Mutating a minibinder against a Chloroflexota sterol-binding protein

The target was a sterol-binding protein from Chloroflexota, possibly a single domain of it, with this sequence: MAEKAANLQEAFEMMAARFNPNAAKGVNAIFQFELSGDDGGKYWIKIADQQMEAHEGEHESPTLTIIATAENYLKLVNGEIAPMTAFMQGKLRVKGNMGEAMKLQSIFGL

Its binding site combined a methionine-rich helical surface with the edge of a strand. The starting binder was a 94-residue minibinder: GPPFDFKEPIEITISMEDKKRAAGGKDLDKLSEKELEEVLMKAYLDKVEENPEVSEEVLKKVRDIYKKYKGKKDYKKAKAEFWYYFGGFDVVIN

The two are predicted to dock like this:
């Protein structure tokens, strides 16, 4: 994998490579990503039984929805902006269970 | 089990104005990540306190957890406990 993700496909591949099953103990969640912009898209990740699966599209009933521009999300995955900074500046918006949102960092090494 | 057993999920919306109010006039762009998290926790508490669907029992619990965190006794444990209990709300953070 490249040192930094250049597009969303690479970003989700890096997240899968960083996935920490131990941090996912007891997590049963569906994270919906709504990433806007020219190279944006919709994706969802299911986490259950300390495993993850990633899919393109919309899930009918996500437990957490994460909203950002594709550009800002790439910066976050690449470590160019801290997650709490992104939340507080409105660059990363969240709807759903905040406890699940707080676990994303440890689960995916963000 | 879940930290709070609501019949219907209680939704809390935290706007940029709510964040700025919780920061007490401090510039969010100049705060550290730890300070920003403290501001977010305060904004959460403020929104829970103003929500008429939240019982006094729940309010007392979250106030006690926030005081423990604010006093900075065992910061890591207090932080984890805070987000565990606030994970019982659905949120919209703008």
């Amino acid at each position: 994998m490249a040192e930094k993700a250049a597009n969303l496909q690479e970003a989700f591949e890096m997240m899968a490579a960083r996935f920490n099953p131990n941090a996912a103990k007891g997590v049963n969640a569906i994270f919906q990503f709504e990433l806007s912009g020219d190279d944006g898209g919709k994706y969802w990740i299911k986490i259950a039984d300390q495993q993850m699966e990633a899919h393109e599209g919309e899930h009918e009933s996500p437990t957490l929805t994460i909203i950002a521009t594709a550009e800002n999300y790439l910066k976050l995955v690449n470590g160019e902006i801290a997650p709490m900074t992104a939340f507080m500046q409105g660059k990363l918006r969240v709807k759903g269970n905040m406890g699940e949102a707080m676990k994303l960092q440890s689960i995916f090494g963000l | 089990g879940p930290p709070f057993d609501f019949k219907e999920p209680i939704e809390i919306t935290i706007s940029m104005e709510d964040k700025k109010r919780a920061a007490g006039g401090k510039d969010l762009d100049k705060l550290s990540e730890k300070e920003l998290e403290e501001v977010l926790m305060k904004a959460y508490l403020d929104k829970v306190e103003e929500n008429p669907e939240v019982s006094e029992e729940v309010l007392k619990k979250v106030r006690d957890i926030y005081k423990k965190y604010k006093g900075k006794k065992d910061y890591k444990k207090a932080k984890a406990e805070f987000w565990y209990y606030f994970g019982g709300f659905d949120v919209v953070i703008n």

The binder's first two helices lay against target Met84, Thr85, Phe87, Met88 and Gln89, while its fourth helix reached target Met98 and Met102. Its second strand paired with the target backbone at Val94 and Gly96. All structures and outcomes described here were computed from predicted interfaces, and none was measured.

The first mutant changed lysine 19 to histidine and isoleucine 93 to methionine, and predicted binding was impaired. Binder Lys19 had hydrogen-bonded to the backbone of target Phe87, whereas the shorter histidine only rested against target Met88. Binder Met93 kept the backbone bond to target Val94, but packed against Phe87 and Val94 instead of Met98. Either mutation could have been responsible, and the starting design remained the running best.

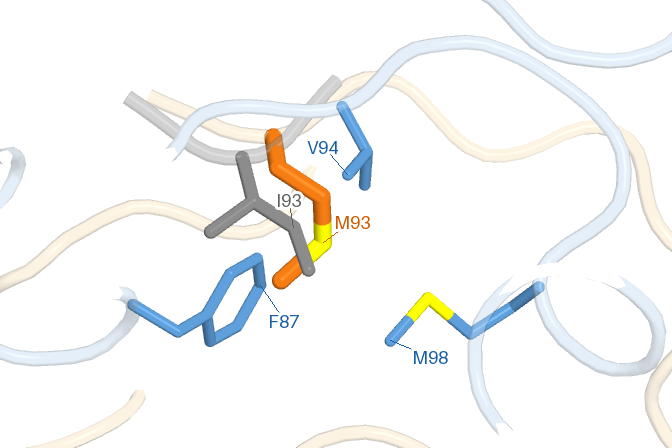
Isoleucine 93 to methionine beside target Phe87, Val94 and Met98, with the old side chain gray, the new one orange and target residues blue. Only one of the repeated predictions is pictured each time, with dashes for its possible hydrogen bonds; only those that persist from model to model count as bonds in the text.

Between the running best and a mutant with leucine 36 to glutamate and isoleucine 93 to valine, the better predicted binder was the running best. Binder Leu36 had touched target Met84, Thr85 and Met88; glutamate hydrogen-bonded to Thr85 but left both methionines. Binder Val93 met target Phe87 and Met88 and lost the backbone bond to Val94. The whole binder shifted, also giving up contacts with target Gln89.

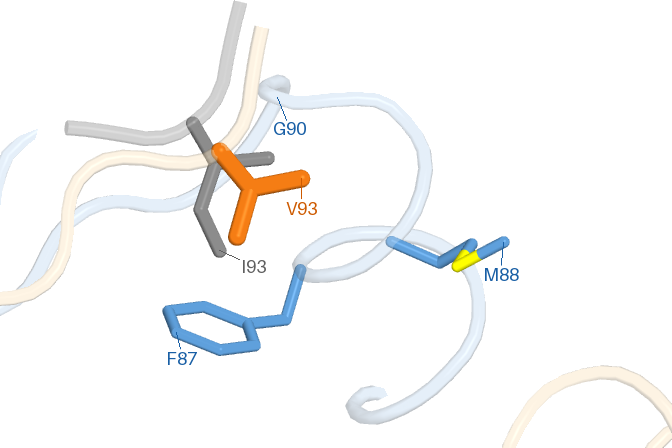
Isoleucine 93 to valine near target Phe87, Met88 and Gly90, with the old binder laid onto the new pose.

A mutant with glycine 87 to serine and aspartate 90 to arginine was compared with the running best, and its predicted binding was better. Both binder positions had only grazed the target. Now Ser87 made a backbone hydrogen bond to target Asn97, and Arg90 lay against target Gly96. A closer fit to this target loop may explain the gain, though neither mutation was tested alone. Both were carried forward.

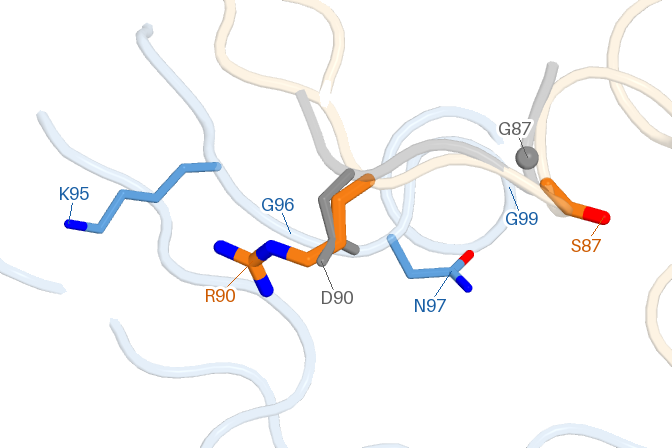
Glycine 87 to serine and aspartate 90 to arginine, with target Lys95, Gly96, Asn97 and Gly99.

When the binder took on leucine 28 to proline and leucine 36 to tyrosine, the result was a large loss of predicted binding. Binder Leu28, in a loop, had brushed target Met88, and Leu36 had sat against the same target helix. The mutant could not be placed with confidence, so it offered no reliable contacts to interpret. Proline may have distorted the loop, or the tyrosine ring may have fitted poorly.

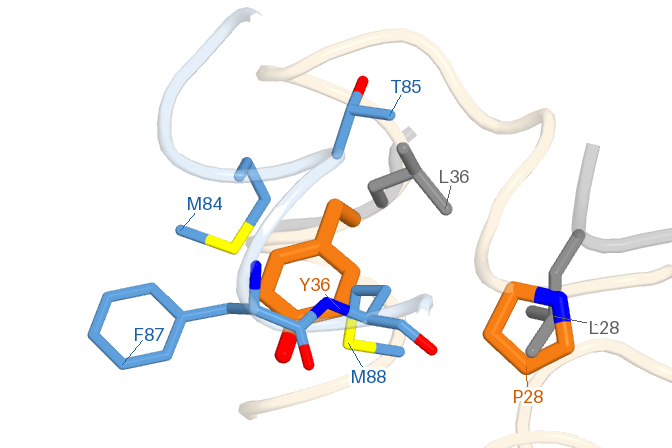
Leucine 36 to tyrosine and leucine 28 to proline, laid onto the earlier pose beside target Met84, Thr85, Phe87 and Met88.

Together, leucine 36 to lysine, glutamate 37 to methionine and glutamate 81 to aspartate made the design a worse binder in the prediction. Binder Lys36 kept leucine's contacts and added a hydrogen bond to target Thr85, while binder Met37 reached target Met102 as well as Met84. Position 81 had no stable contact before or after. However, binder Glu33 lost its contact with target Ala82 and its hydrogen bonds to the backbone of Met84 and Thr85, which may have outweighed the gains.

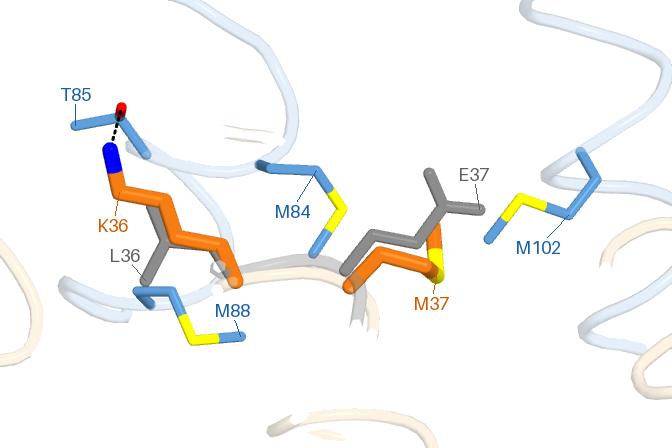
Leucine 36 to lysine and glutamate 37 to methionine, with target Met84, Thr85, Met88 and Met102.

Changing valine 91 to proline greatly impaired predicted binding. In the binder's second strand, Val91 had made a backbone hydrogen bond with target Gly96 and leaned on target Met98. Proline still touched Gly96 but made neither of those interactions, and binder Glu33 also lost hydrogen bonds. Proline lacks an amide hydrogen and restricts the backbone, which probably made it unsuitable for strand pairing.

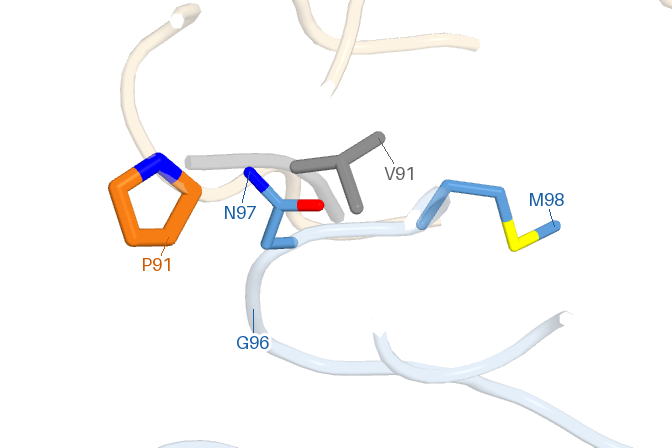
Valine 91 to proline, with target Gly96, Asn97 and Met98.

Of the running best and the tyrosine 44 to phenylalanine mutant, the mutant was predicted to bind better. Binder Tyr44, in the second helix, had touched target Met98 in the starting design, but by this stage neither it nor its replacement held a steady contact. Removing the hydroxyl even coincided with losses elsewhere, including the bond from binder Ser87 to target Asn97. The contacts did not explain the improvement, but Phe44 was carried forward.

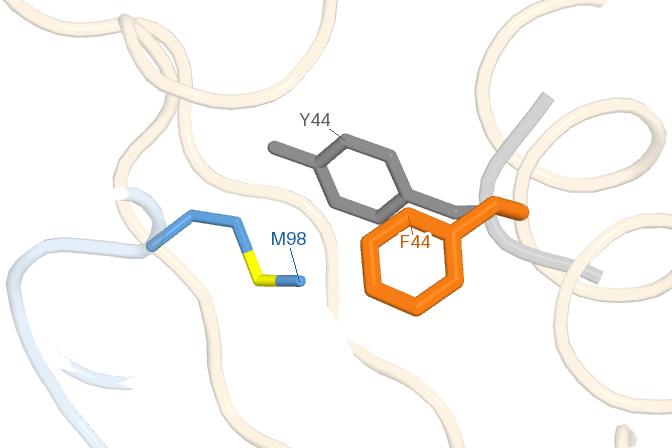
Tyrosine 44 to phenylalanine, with target Met98.

A mutant combining methionine 16 to tryptophan, glutamate 33 to arginine and valine 92 to leucine was judged far worse in computed binding. Binder Trp16 and Arg33 kept their predecessors' contacts with target Gln89 and Ala82, respectively. Binder Leu92, however, moved from target Lys95 to Gly96, binder Val91 switched its backbone partner from Gly96 to Met98, and binder Ile93 lost its bond to Val94. The strand seemed to have slipped out of register, though no single mutation could be blamed.

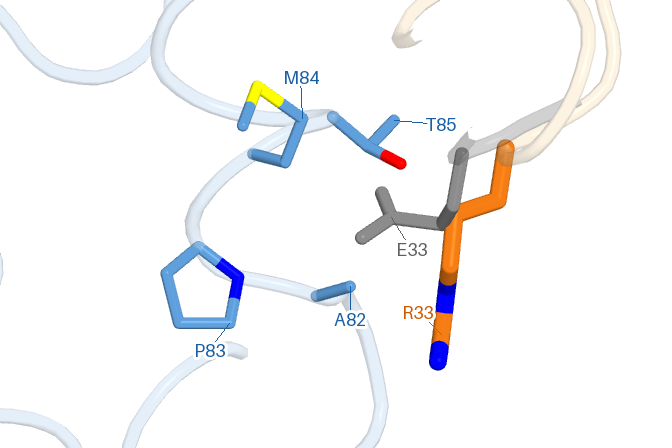
Glutamate 33 to arginine, with target Ala82, Pro83, Met84 and Thr85.

With valine 91 to glycine, the expected result was a loss of binding. The backbone bond to target Gly96 survived, but glycine had no side chain to lay against target Met98, and new contacts elsewhere did not compensate. Set beside the larger loss with proline, this suggested that both the backbone and the side chain of binder Val91 contributed.

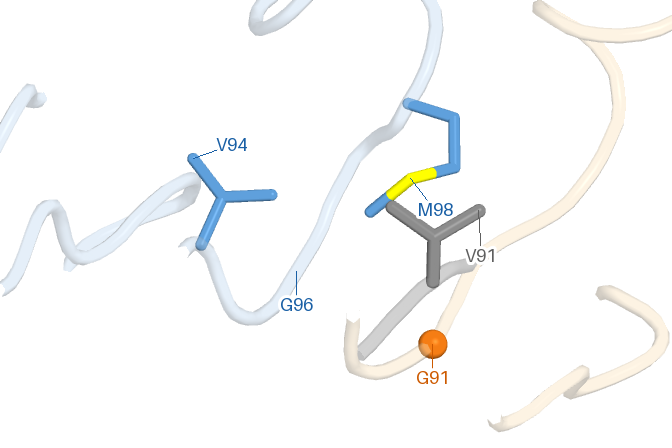
Valine 91 to glycine, with target Val94, Gly96 and Met98.

Leucine 40 to glutamine made the modelled binding worse. From the binder's second helix, both residues touched target Met84 and Met88, so the partners were unchanged. The likely difference was chemical: a polar amide gives up favorable interactions with water when buried, and methionines offer little in return.

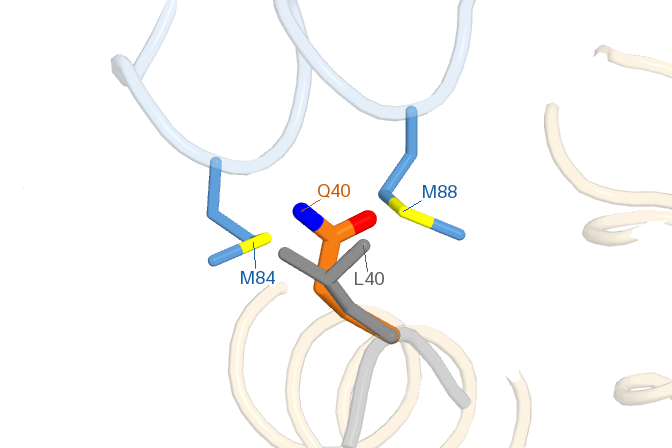
Leucine 40 to glutamine, with target Met84 and Met88.

The binder was next changed by leucine 36 to tryptophan, and a large impairment of predicted binding followed. In the running best, Leu36 touched target Thr85 and Met88, whereas tryptophan touched Met84 and Met88. Binder Glu37 and Leu40 both lost target Met84, and binder Glu33 lost target Ala82. The bulky ring probably made its own contact at its neighbors' expense.

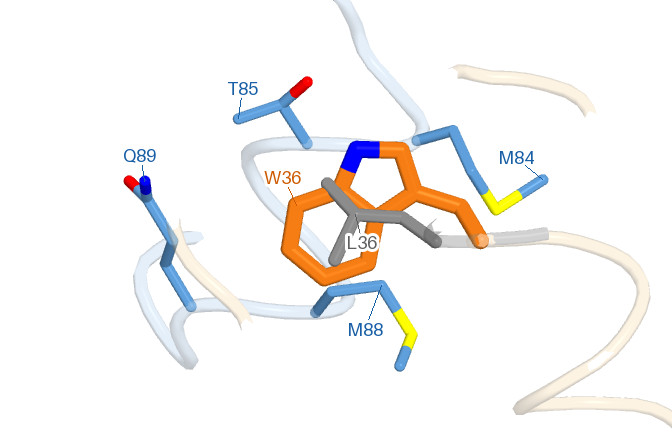
Leucine 36 to tryptophan, with target Met84, Thr85, Met88 and Gln89.

Against a mutant with leucine 28 to valine and leucine 40 to tyrosine, the running best remained the better predicted binder. Binder Val28 lost leucine's faint contact with target Met88, while binder Tyr40 still met target Met84 and Met88. A large ring with a hydroxyl may have suited the methionines less well than leucine, but the contacts gave no clear explanation.

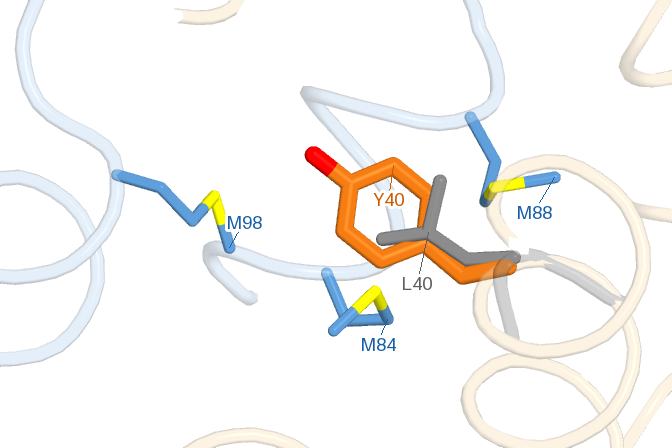
Leucine 40 to tyrosine, with target Met84, Met88 and Met98.

The lysine 19 to threonine mutant was assessed against the running best, and its computed binding was worse. Like histidine earlier, threonine touched target Met88 but made no hydrogen bond to the backbone of Phe87. Packing along the binder's second helix also rearranged. Because this mutation came alone, it gave firmer grounds to infer that lysine's reach and terminal amine mattered.

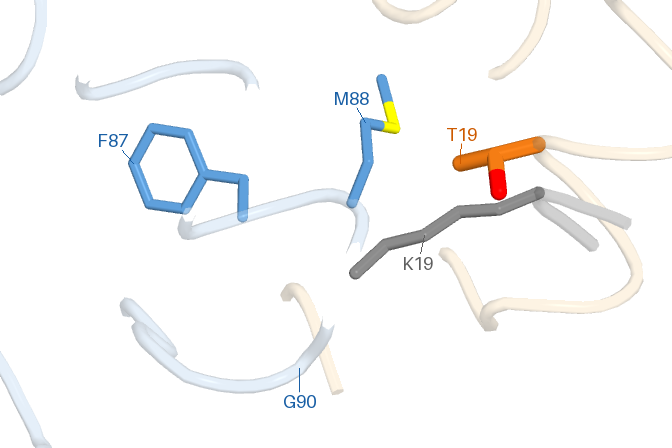
Lysine 19 to threonine, with target Phe87, Met88 and Gly90.

Introducing methionine 16 to leucine, lysine 19 to phenylalanine and serine 87 to leucine resulted in a large predicted loss of binding. Binder Leu16 no longer reached target Gln89, and the ring of binder Phe19 could not hydrogen-bond to target Phe87. Binder Leu87 gained target Met102, but nearby strand contacts changed, with binder Val91 bonding to the backbone of target Met98. The added nonpolar contact apparently did not make up for these disturbances.

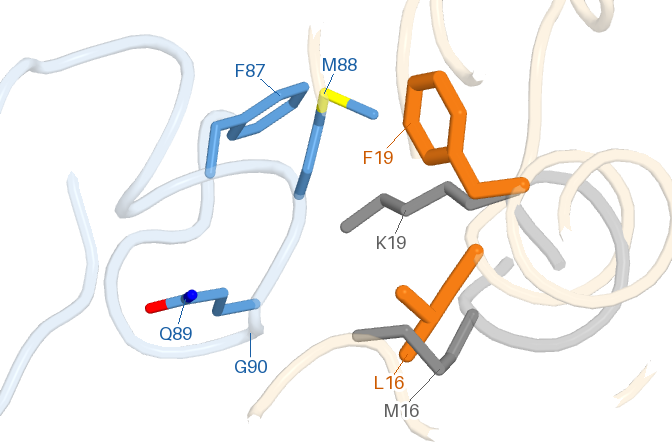
Lysine 19 to phenylalanine and methionine 16 to leucine, with target Phe87, Met88, Gln89 and Gly90.

Leucine 36 to methionine, glutamate 37 to methionine and arginine 90 to glutamine together weakened predicted binding. Binder Met36 added target Met84 to leucine's contacts, and binder Gln90 stayed against target Gly96. Binder Met37, though, only skimmed target Met84, and binder Glu33 lost target Ala82. These mixed changes pointed to no single cause.

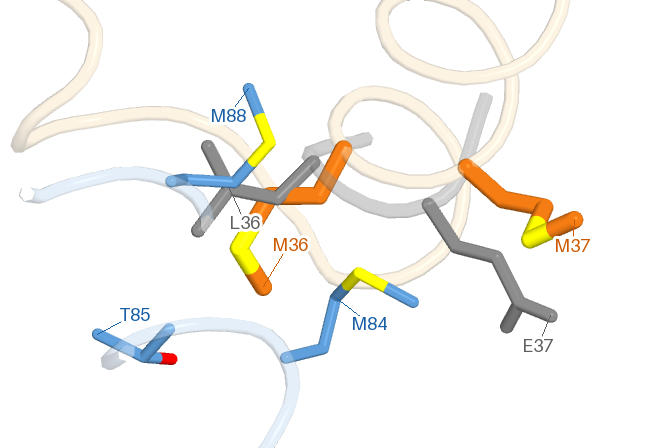
Leucine 36 to methionine and glutamate 37 to methionine, with target Met84, Thr85 and Met88.

The binder was changed by leucine 36 to lysine, glutamate 37 to methionine and lysine 79 to tyrosine, and predicted binding was greatly enhanced. Binder Lys36 lay along target Met84, Thr85 and Met88, and binder Met37 stayed on Met84. In the fourth helix, Lys79 had made no lasting contact, but Tyr79 packed against target Met84 and Met102. Binder Leu28, Leu40 and Ala80 also gained contacts with target Met88, Phe87 and Met102, respectively, although some packing was lost elsewhere.

The same mutations at 36 and 37 had fared worse earlier, which made the tyrosine ring between the methionines a plausible source of the gain. That earlier mutant also carried Asp81 and lacked Phe44, however, so the comparison did not isolate it. All three mutations were kept.

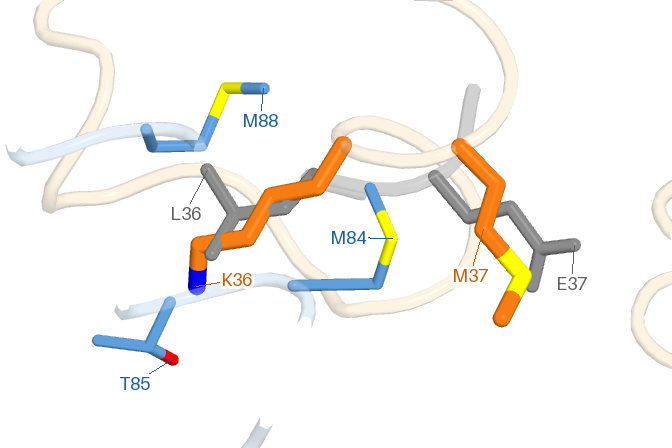
Leucine 36 to lysine and glutamate 37 to methionine, with target Met84, Thr85 and Met88.

This mutant was the best design overall, with a confidently modelled interface and far better predicted binding than the start. It carried Lys36, Met37, Phe44, Tyr79, Ser87 and Arg90 in this sequence: GPPFDFKEPIEITISMEDKKRAAGGKDLDKLSEKEKMEVLMKAFLDKVEENPEVSEEVLKKVRDIYKKYKGKKDYKKAYAEFWYYFSGFRVVIN

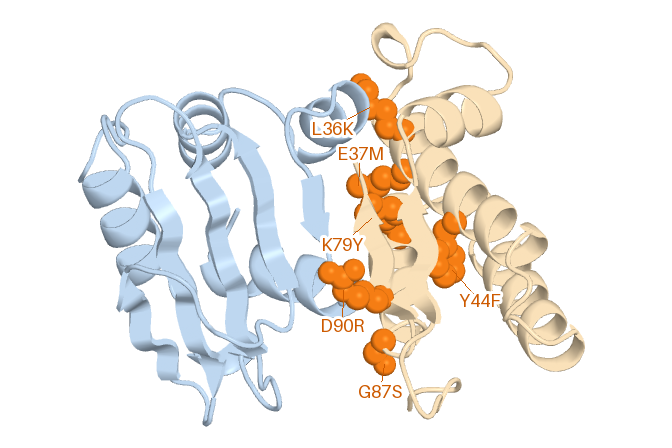
The final complex, with the target pale blue, the binder pale orange and side chains that differ from the start as orange spheres.

Overall, the predictions favored a binder that covered the target's methionines with nonpolar surface. Binder positions 28, 36, 37, 39 and 40 covered the patch around target Met84 and Met88, with leucine preferred to glutamine at 40. Position 36 accommodated leucine or, in the final combination, the long flexible chain of lysine. The binder's aromatic Tyr79, Trp83 and Tyr84 extended the cover across target Met98 and Met102, although the latter two were never varied. Phenylalanine at 44 and the pairing of Ser87 with Arg90 were also favored, without steady contacts in the final model.

The predictions further favored keeping hydrogen bonds to the target backbone: from a lysine at binder position 19 to target Phe87, and from the strand-forming, nonpolar Val91 and Ile93 to target Gly96 and Val94. They argued against proline or glycine at 91, replacements at 19 that dropped the hydrogen bond, large rings at 36, and combinations that moved the binder's strand out of register.